Redesigning a nanobody against a bacterial Rieske domain protein

The target was a bacterial Rieske domain-containing protein: MSVQFPLTNLLPNRGVAALLPGDVQVAVFRTSDDRVYALSNIDPFSRAAVMSRGIVGDRDGVPVAVSPMHKNAFDLRTGVCVDDPEVSLAVFPVRVDAGMVMVGAP

The starting nanobody, numbered sequentially along its chain, was: QVQLVESGGGLAQAGGSLRLSCAASGRTSSVNLMAWFRQPPGKEREFVAAGAWSVGRTYYADSVKGRFTISRDNAKNTVYLQMNSLKPEDTAVYYCAARPPGGSLTDYDGLYWGQGTQVTVSS

The two are predicted to dock like this:
Amino acid sequence: MSVQFPLTNLLPNRGVAALLPGDVQVAVFRTSDDRVYALSNIDPFSRAAVMSRGIVGDRDGVPVAVSPMHKNAFDLRTGVCVDDPEVSLAVFPVRVDAGMVMVGAP
Amino acid sequence: QVQLVESGGGLAQAGGSLRLSCAASGRTSSVNLMAWFRQPPGKEREFVAAGAWSVGRTYYADSVKGRFTISRDNAKNTVYLQMNSLKPEDTAVYYCAARPPGGSLTDYDGLYWGQGTQVTVSS
Repeated sequence: MSVQFPLTNLLPNRGVAALLPGDVQVAVFRTSDDRVYALSNIDPFSRAAVMSRGIVGDRDGVPVAVSPMHKNAFDLRTGVCVDDPEVSLAVFPVRVDAGMVMVGAP
Repeated sequence: QVQLVESGGGLAQAGGSLRLSCAASGRTSSVNLMAWFRQPPGKEREFVAAGAWSVGRTYYADSVKGRFTISRDNAKNTVYLQMNSLKPEDTAVYYCAARPPGGSLTDYDGLYWGQGTQVTVSS
């Protein structure tokens, strides 16, 4: 249960949306240090499928994606909202192998 | 499947301490975050603390920051909640939860749960 796409489709400090089987929308982010992360594309506050358009940033050494629906920052590694830890995005396995981003199954 | 068993609950005096344990068994390598929740009498289950030790992160509800500490013993697959400076408001059933890949702390049906352990704090 996975999808893959070329790493060149995912620019540093950007996100892209991917669709896993079962209509599971995933936001895949790439940080400036070339690590990749996969979270739910559904913003839990607005319920809109917008997280892939979020701003990739850093809060005190913690890599975050900031929802475009305003201000909520989510820890890219854990999916937890930094300012409201009872709220989180689902976290998905992701890796890069031979220039391909592989999202979903471990 | 992941099985979680809480222990360490009981009666404490206000200002006292308790340490809860959560023993995890089964396919624990697929779990990416462990958490504690609690359900006070007559109230909804609420978040207490979470740990993602593979990335060195812990999280706490505002109501317990500075008083409670979540920790883990990797050798035993046991997660702890050290509860200091207990207050009567901390009275609740405490639940251990484990988050698999694709899970979310806001979607309780996607988590593995323990059966809960009662903590009662008297004044």

Nothing here was made or measured; all structures and outcomes were computed.

The first variant, A52S/R99D, scored far below its parent, the starting design. In the binder's CDR2, A52 had only grazed target T78, whereas R99 in CDR3 had hydrogen-bonded to that residue's backbone. Aspartate is shorter than arginine and cannot replace it as a donor, a plausible cause, though the variant could not be placed reliably.

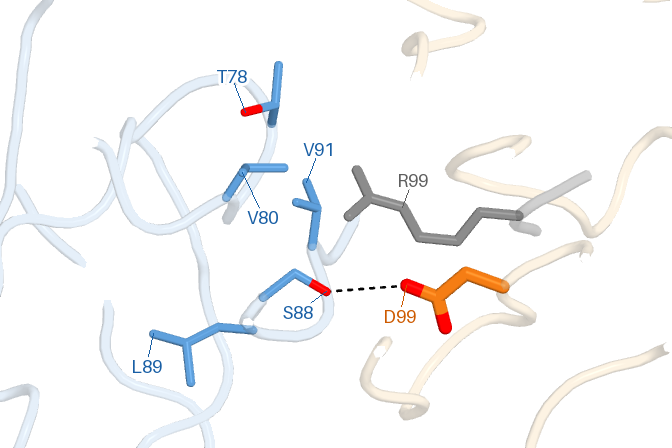
R99D beside target T78, V80 and S88, with the old side chain gray, the new one orange and target residues blue. Throughout, dashed lines are the polar contacts of just the one model drawn; the discussion ignores those that don't recur across predictions.

A52S/G56D/T106A was predicted to be deleterious and was also discarded. Binder G56 in CDR2 had no lasting contact, but T106 in CDR3 had rested against target V87. Alanine may have given up that packing, although the binding geometry was uncertain.

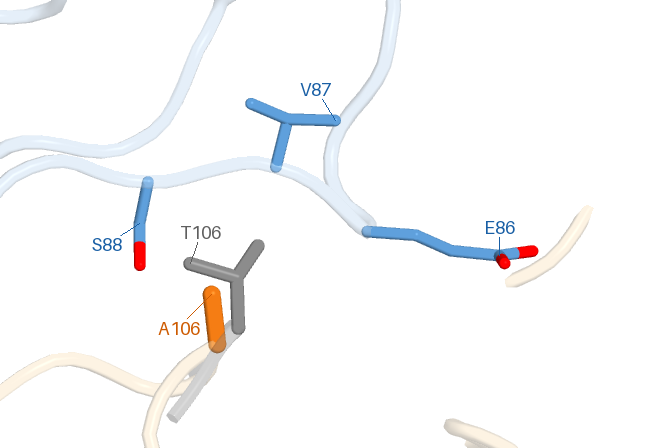
T106A beside target E86, V87 and S88.

R57V/T106Q was predicted to stabilize the complex and became the parent. In CDR2, R57 had packed against target V62 and formed a salt bridge with target D75, but sat near the target's positive R77. Valine surrendered those contacts and presumably relieved the repulsion. The longer Q106 kept the packing on target V87 and hydrogen-bonded to the backbone of target S88. Binder R99 also gained a bond to S88, while binder S104 lost its own. Neither substitution could be credited alone.

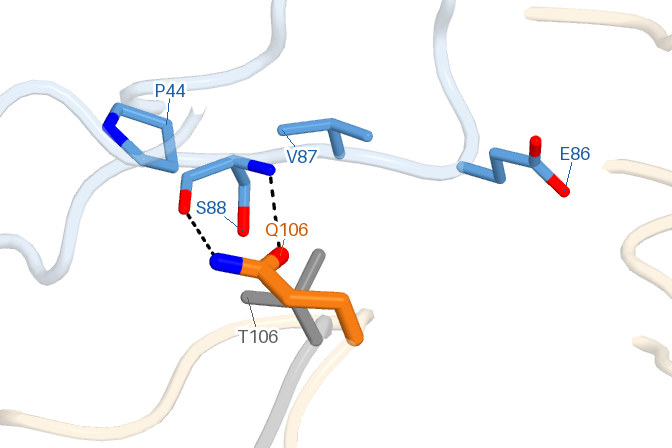
T106Q with target P44, V87 and S88.

L33K/G103V was far inferior by the score and gave no dependable structure. L33 in CDR1 had brushed target V80, and G103 in CDR3 had skimmed target L89, A90 and V91. A charge beside valine, or branching in a flexible loop, may have been costly.

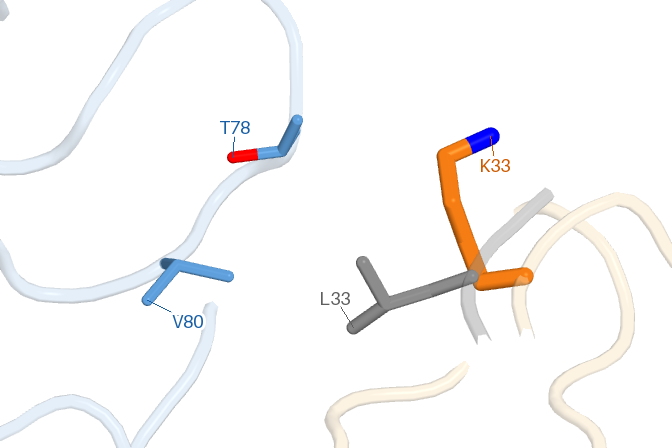
L33K laid onto the parent's pose, near target T78 and V80.

Y59W/P101V/S104H was predicted to bind much more weakly, in no clear orientation. P101 and S104 in CDR3 had made only light contact. Y59 in CDR2, however, had hydrogen-bonded to target D75 and T78 while lying against T78, V80 and P85. Tryptophan, larger and lacking the hydroxyl, probably suited that site poorly.

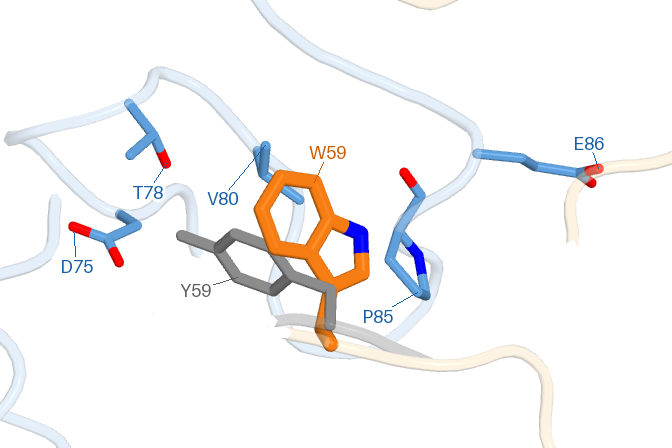
Y59W overlaid on the parent's pose, among target D75, T78, V80 and P85.

V57I/G103L/Q106T scored below the parent. Binder I57 gained packing against target R77, and binder S104 against target S88 and L89, while L103 added little. Threonine at 106 lost glutamine's packing and backbone bond, and binder R99 released target S88. Those losses seemingly outweighed the gains.

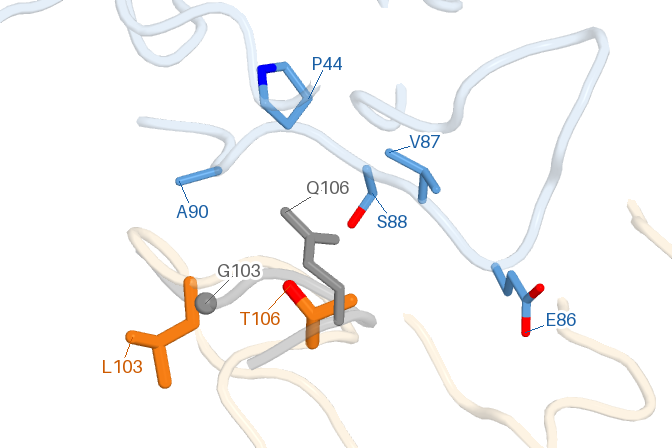
Q106T and G103L near target V87, S88 and A90.

R99N/Q106F was predicted to destabilize the complex greatly, leaving its arrangement unresolved. Both original CDR3 residues had hydrogen-bonded to target S88. Asparagine lacks arginine's reach and phenylalanine lacks glutamine's amide, so that polar network was probably disrupted.

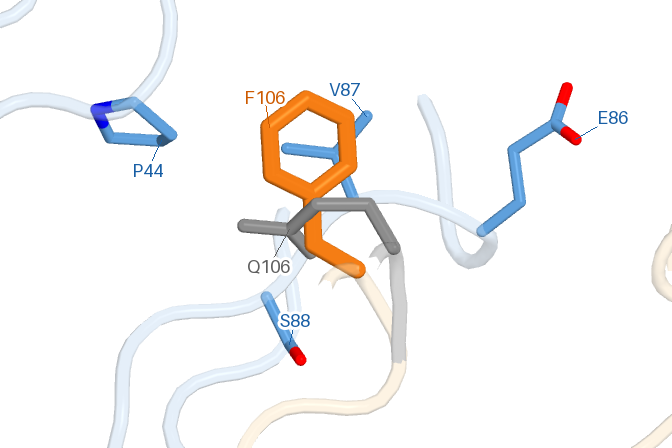
Q106F beside target P44, V87 and S88.

L33V/G103V was inferior by the score. The shorter side chain at binder position 33 lost its faint contact with target V80, and V103 brushed only target A90, where glycine had also approached L89 and V91. Added bulk in CDR3 brought no extra packing.

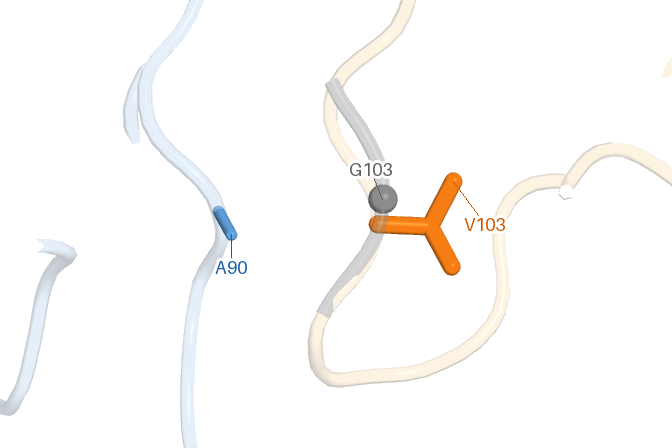
G103V next to target A90.

V57I/G103L was predicted to bind more weakly. Binder I57 again leaned on target R77, and binder P101 settled against target P93, but L103 remained loosely engaged. The bond from binder R99 to target S88 disappeared even with Q106 retained, hinting that leucine had shifted the loop, although V57I could have contributed.

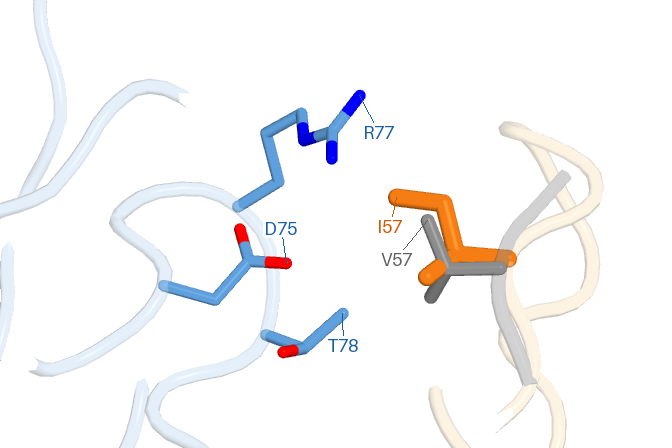
V57I with target D75, R77 and T78.

N32Y/A52S/Q106Y scored far below the parent, without a trustworthy pose. N32 in CDR1 and A52 in CDR2 had merely grazed target V91 and T78, respectively. The clearest suspect was the bulky ring replacing Q106 against target V87 and S88, but the substitutions were not separated.

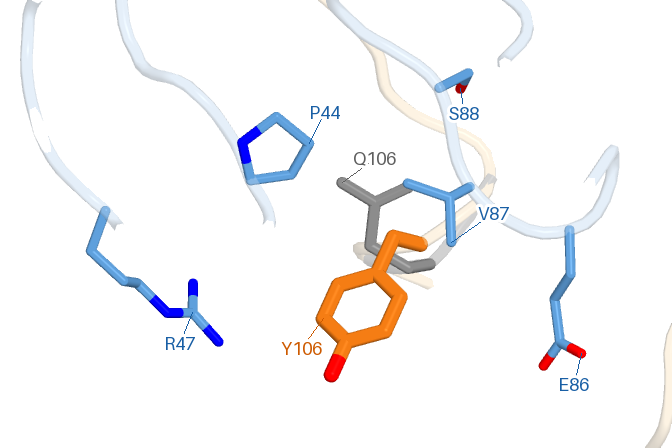
Q106Y among target P44, R47, V87 and S88.

Y59W/G102D/L105M was predicted to be strongly deleterious, and its placement was uncertain. In CDR3, the backbones of G102 and L105 had hydrogen-bonded to target V91 and S88, respectively. New side chains might have distorted that alignment, though losing Y59 offered another explanation.

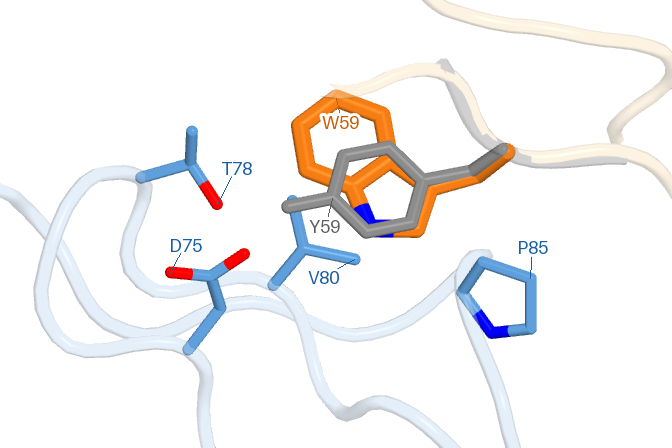
Y59W laid onto the parent's pose, beside target D75, T78, V80 and P85.

S54D/G103S/Q106T was predicted to be roughly neutral and was not kept. Position 54 in CDR2 had no steady contact before or after, and S103 touched the target as lightly as glycine had. Binder positions 99 and 106 lost their bonds to target S88, while binder P101 gained packing on target P93. Gains and losses may have cancelled.

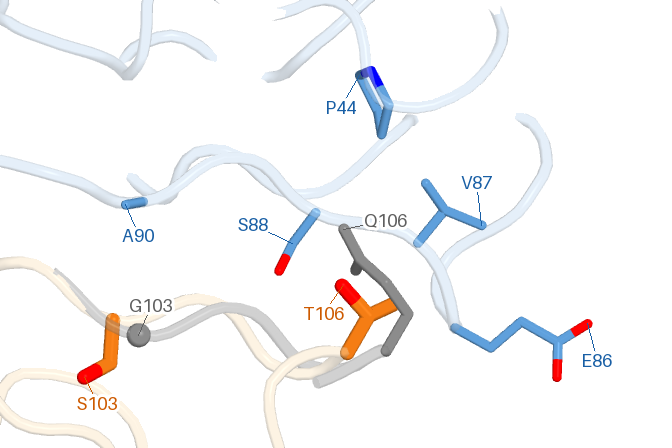
Q106T and G103S near target V87, S88 and A90.

With R99Y/S104Y, the design was far inferior by the score. Binder Y104 now lay across target S88, L89 and A90, but Y99 made no lasting contact, forfeiting arginine's bonds to target T78 and S88. Aromatic packing apparently could not replace that polar anchor.

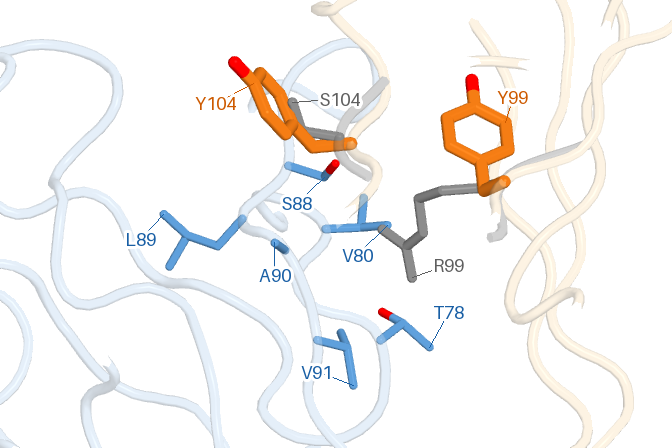
R99Y and S104Y with target T78, S88, L89 and A90.

N32P/Y59K was predicted to bind far more weakly, and no reliable complex emerged. Lysine could hardly reproduce the fit of tyrosine's ring against target V80 and P85, while proline may have strained CDR1 near target V91.

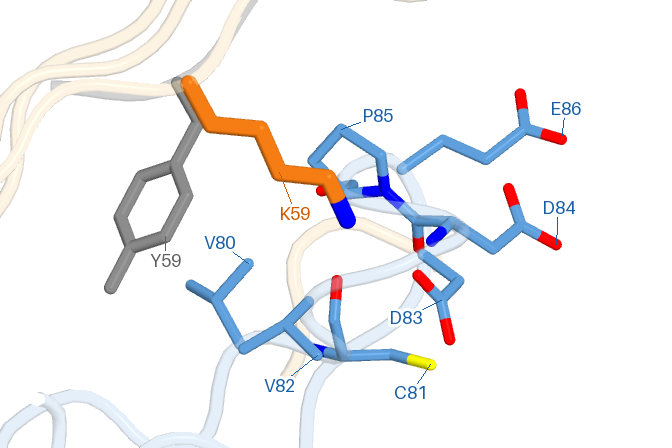
Y59K overlaid on the parent's pose, near target V80, D83, P85 and E86.

S29D/P101R/S104A scored above the parent and replaced it. In CDR3, the long arginine reached target P106, whereas proline had only brushed target V91. Binder A104 remained in light contact with target S88, and position 29 in CDR1 still had no steady partner. Binder G102 lost its backbone bond to V91, so the contacts explained the gain only partly.

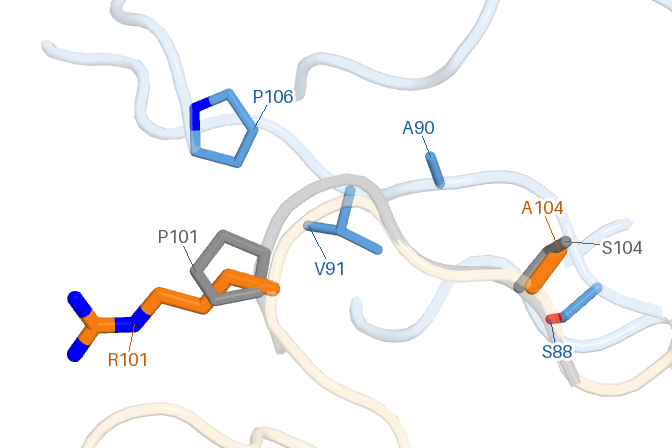
P101R and S104A with target S88, V91 and P106.

G102I/G103I was predicted to destabilize the complex severely and could not be positioned with confidence. These binder glycines had run lightly along target S88 through V91. Branched isoleucines probably crowded that approach or prevented backbone shapes that glycine adopts easily.

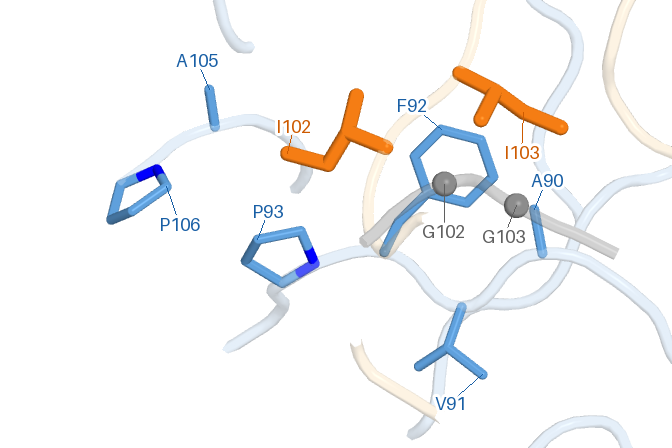
G102I and G103I near target A90, V91, P93 and P106.

N32D/G103S was far superior by the score and was carried forward. Both residues still made only glancing contacts, D32 with target V91 and S103 with target L89 through V91. Around them, however, binder R99 gained a hydrogen bond to the backbone of target L89, R101 packed against target P93, and G102 recovered its backbone bond to target V91. CDR3 seemed better seated, though either substitution could have been responsible.

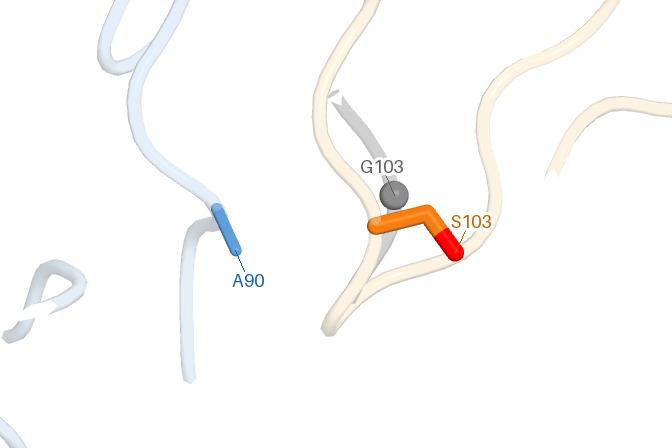
G103S next to target A90.

V57Y/A104P/L105F scored far below the parent, with no convincing binding mode. Binder L105 had packed against target S88 and bonded to it through its backbone. A rigid proline followed by a larger ring may have disturbed this, or Y57 may have crowded target D75, R77 and T78.

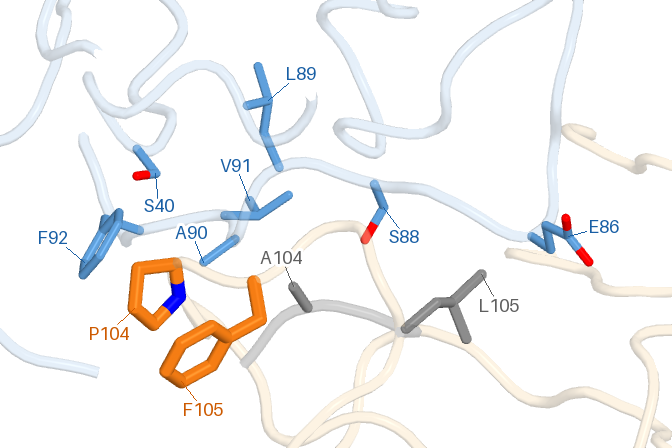
L105F and A104P laid onto the parent's pose, near target S88, L89 and A90.

The best design overall carried S29D/N32D/R57V/P101R/G103S/S104A/T106Q and scored far above the start, with a confidently predicted interface: QVQLVESGGGLAQAGGSLRLSCAASGRTDSVDLMAWFRQPPGKEREFVAAGAWSVGVTYYADSVKGRFTISRDNAKNTVYLQMNSLKPEDTAVYYCAARPRGSALQDYDGLYWGQGTQVTVSS

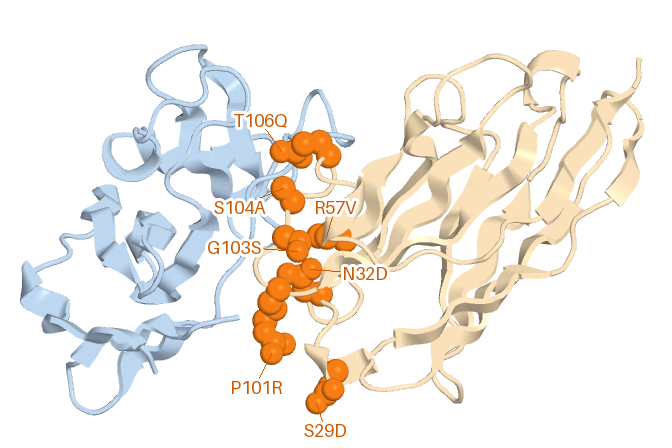
The final complex, with the target pale blue, the binder pale orange and side chains that differ from the start as orange spheres.

The predictions favored a binder whose CDR3 lay along target V87 through P93, held largely by hydrogen bonds. That meant a long donor, arginine, at 99 for target T78, S88 and L89, glutamine at 106 for target V87 and S88, and the backbones of G102 and L105 aligned with target V91 and S88. Binder Y59 supplied a hydroxyl for target D75 and T78 and a ring for V80 and P85. Further packing came from binder F47 on target P85 and E86, V55 on target R77, and R101 on target P93 and P106.

The favored design also had a small, uncharged residue at 57, small residues at 103 and 104, and aspartates in CDR1, whose contribution remained unclear. Substitutions always came in groups, so single-position lessons were inferences, but the predictions consistently went against variants that replaced Y59, R99 or G102, put a bulky hydrophobic side chain at 103, or placed an aromatic ring at 106.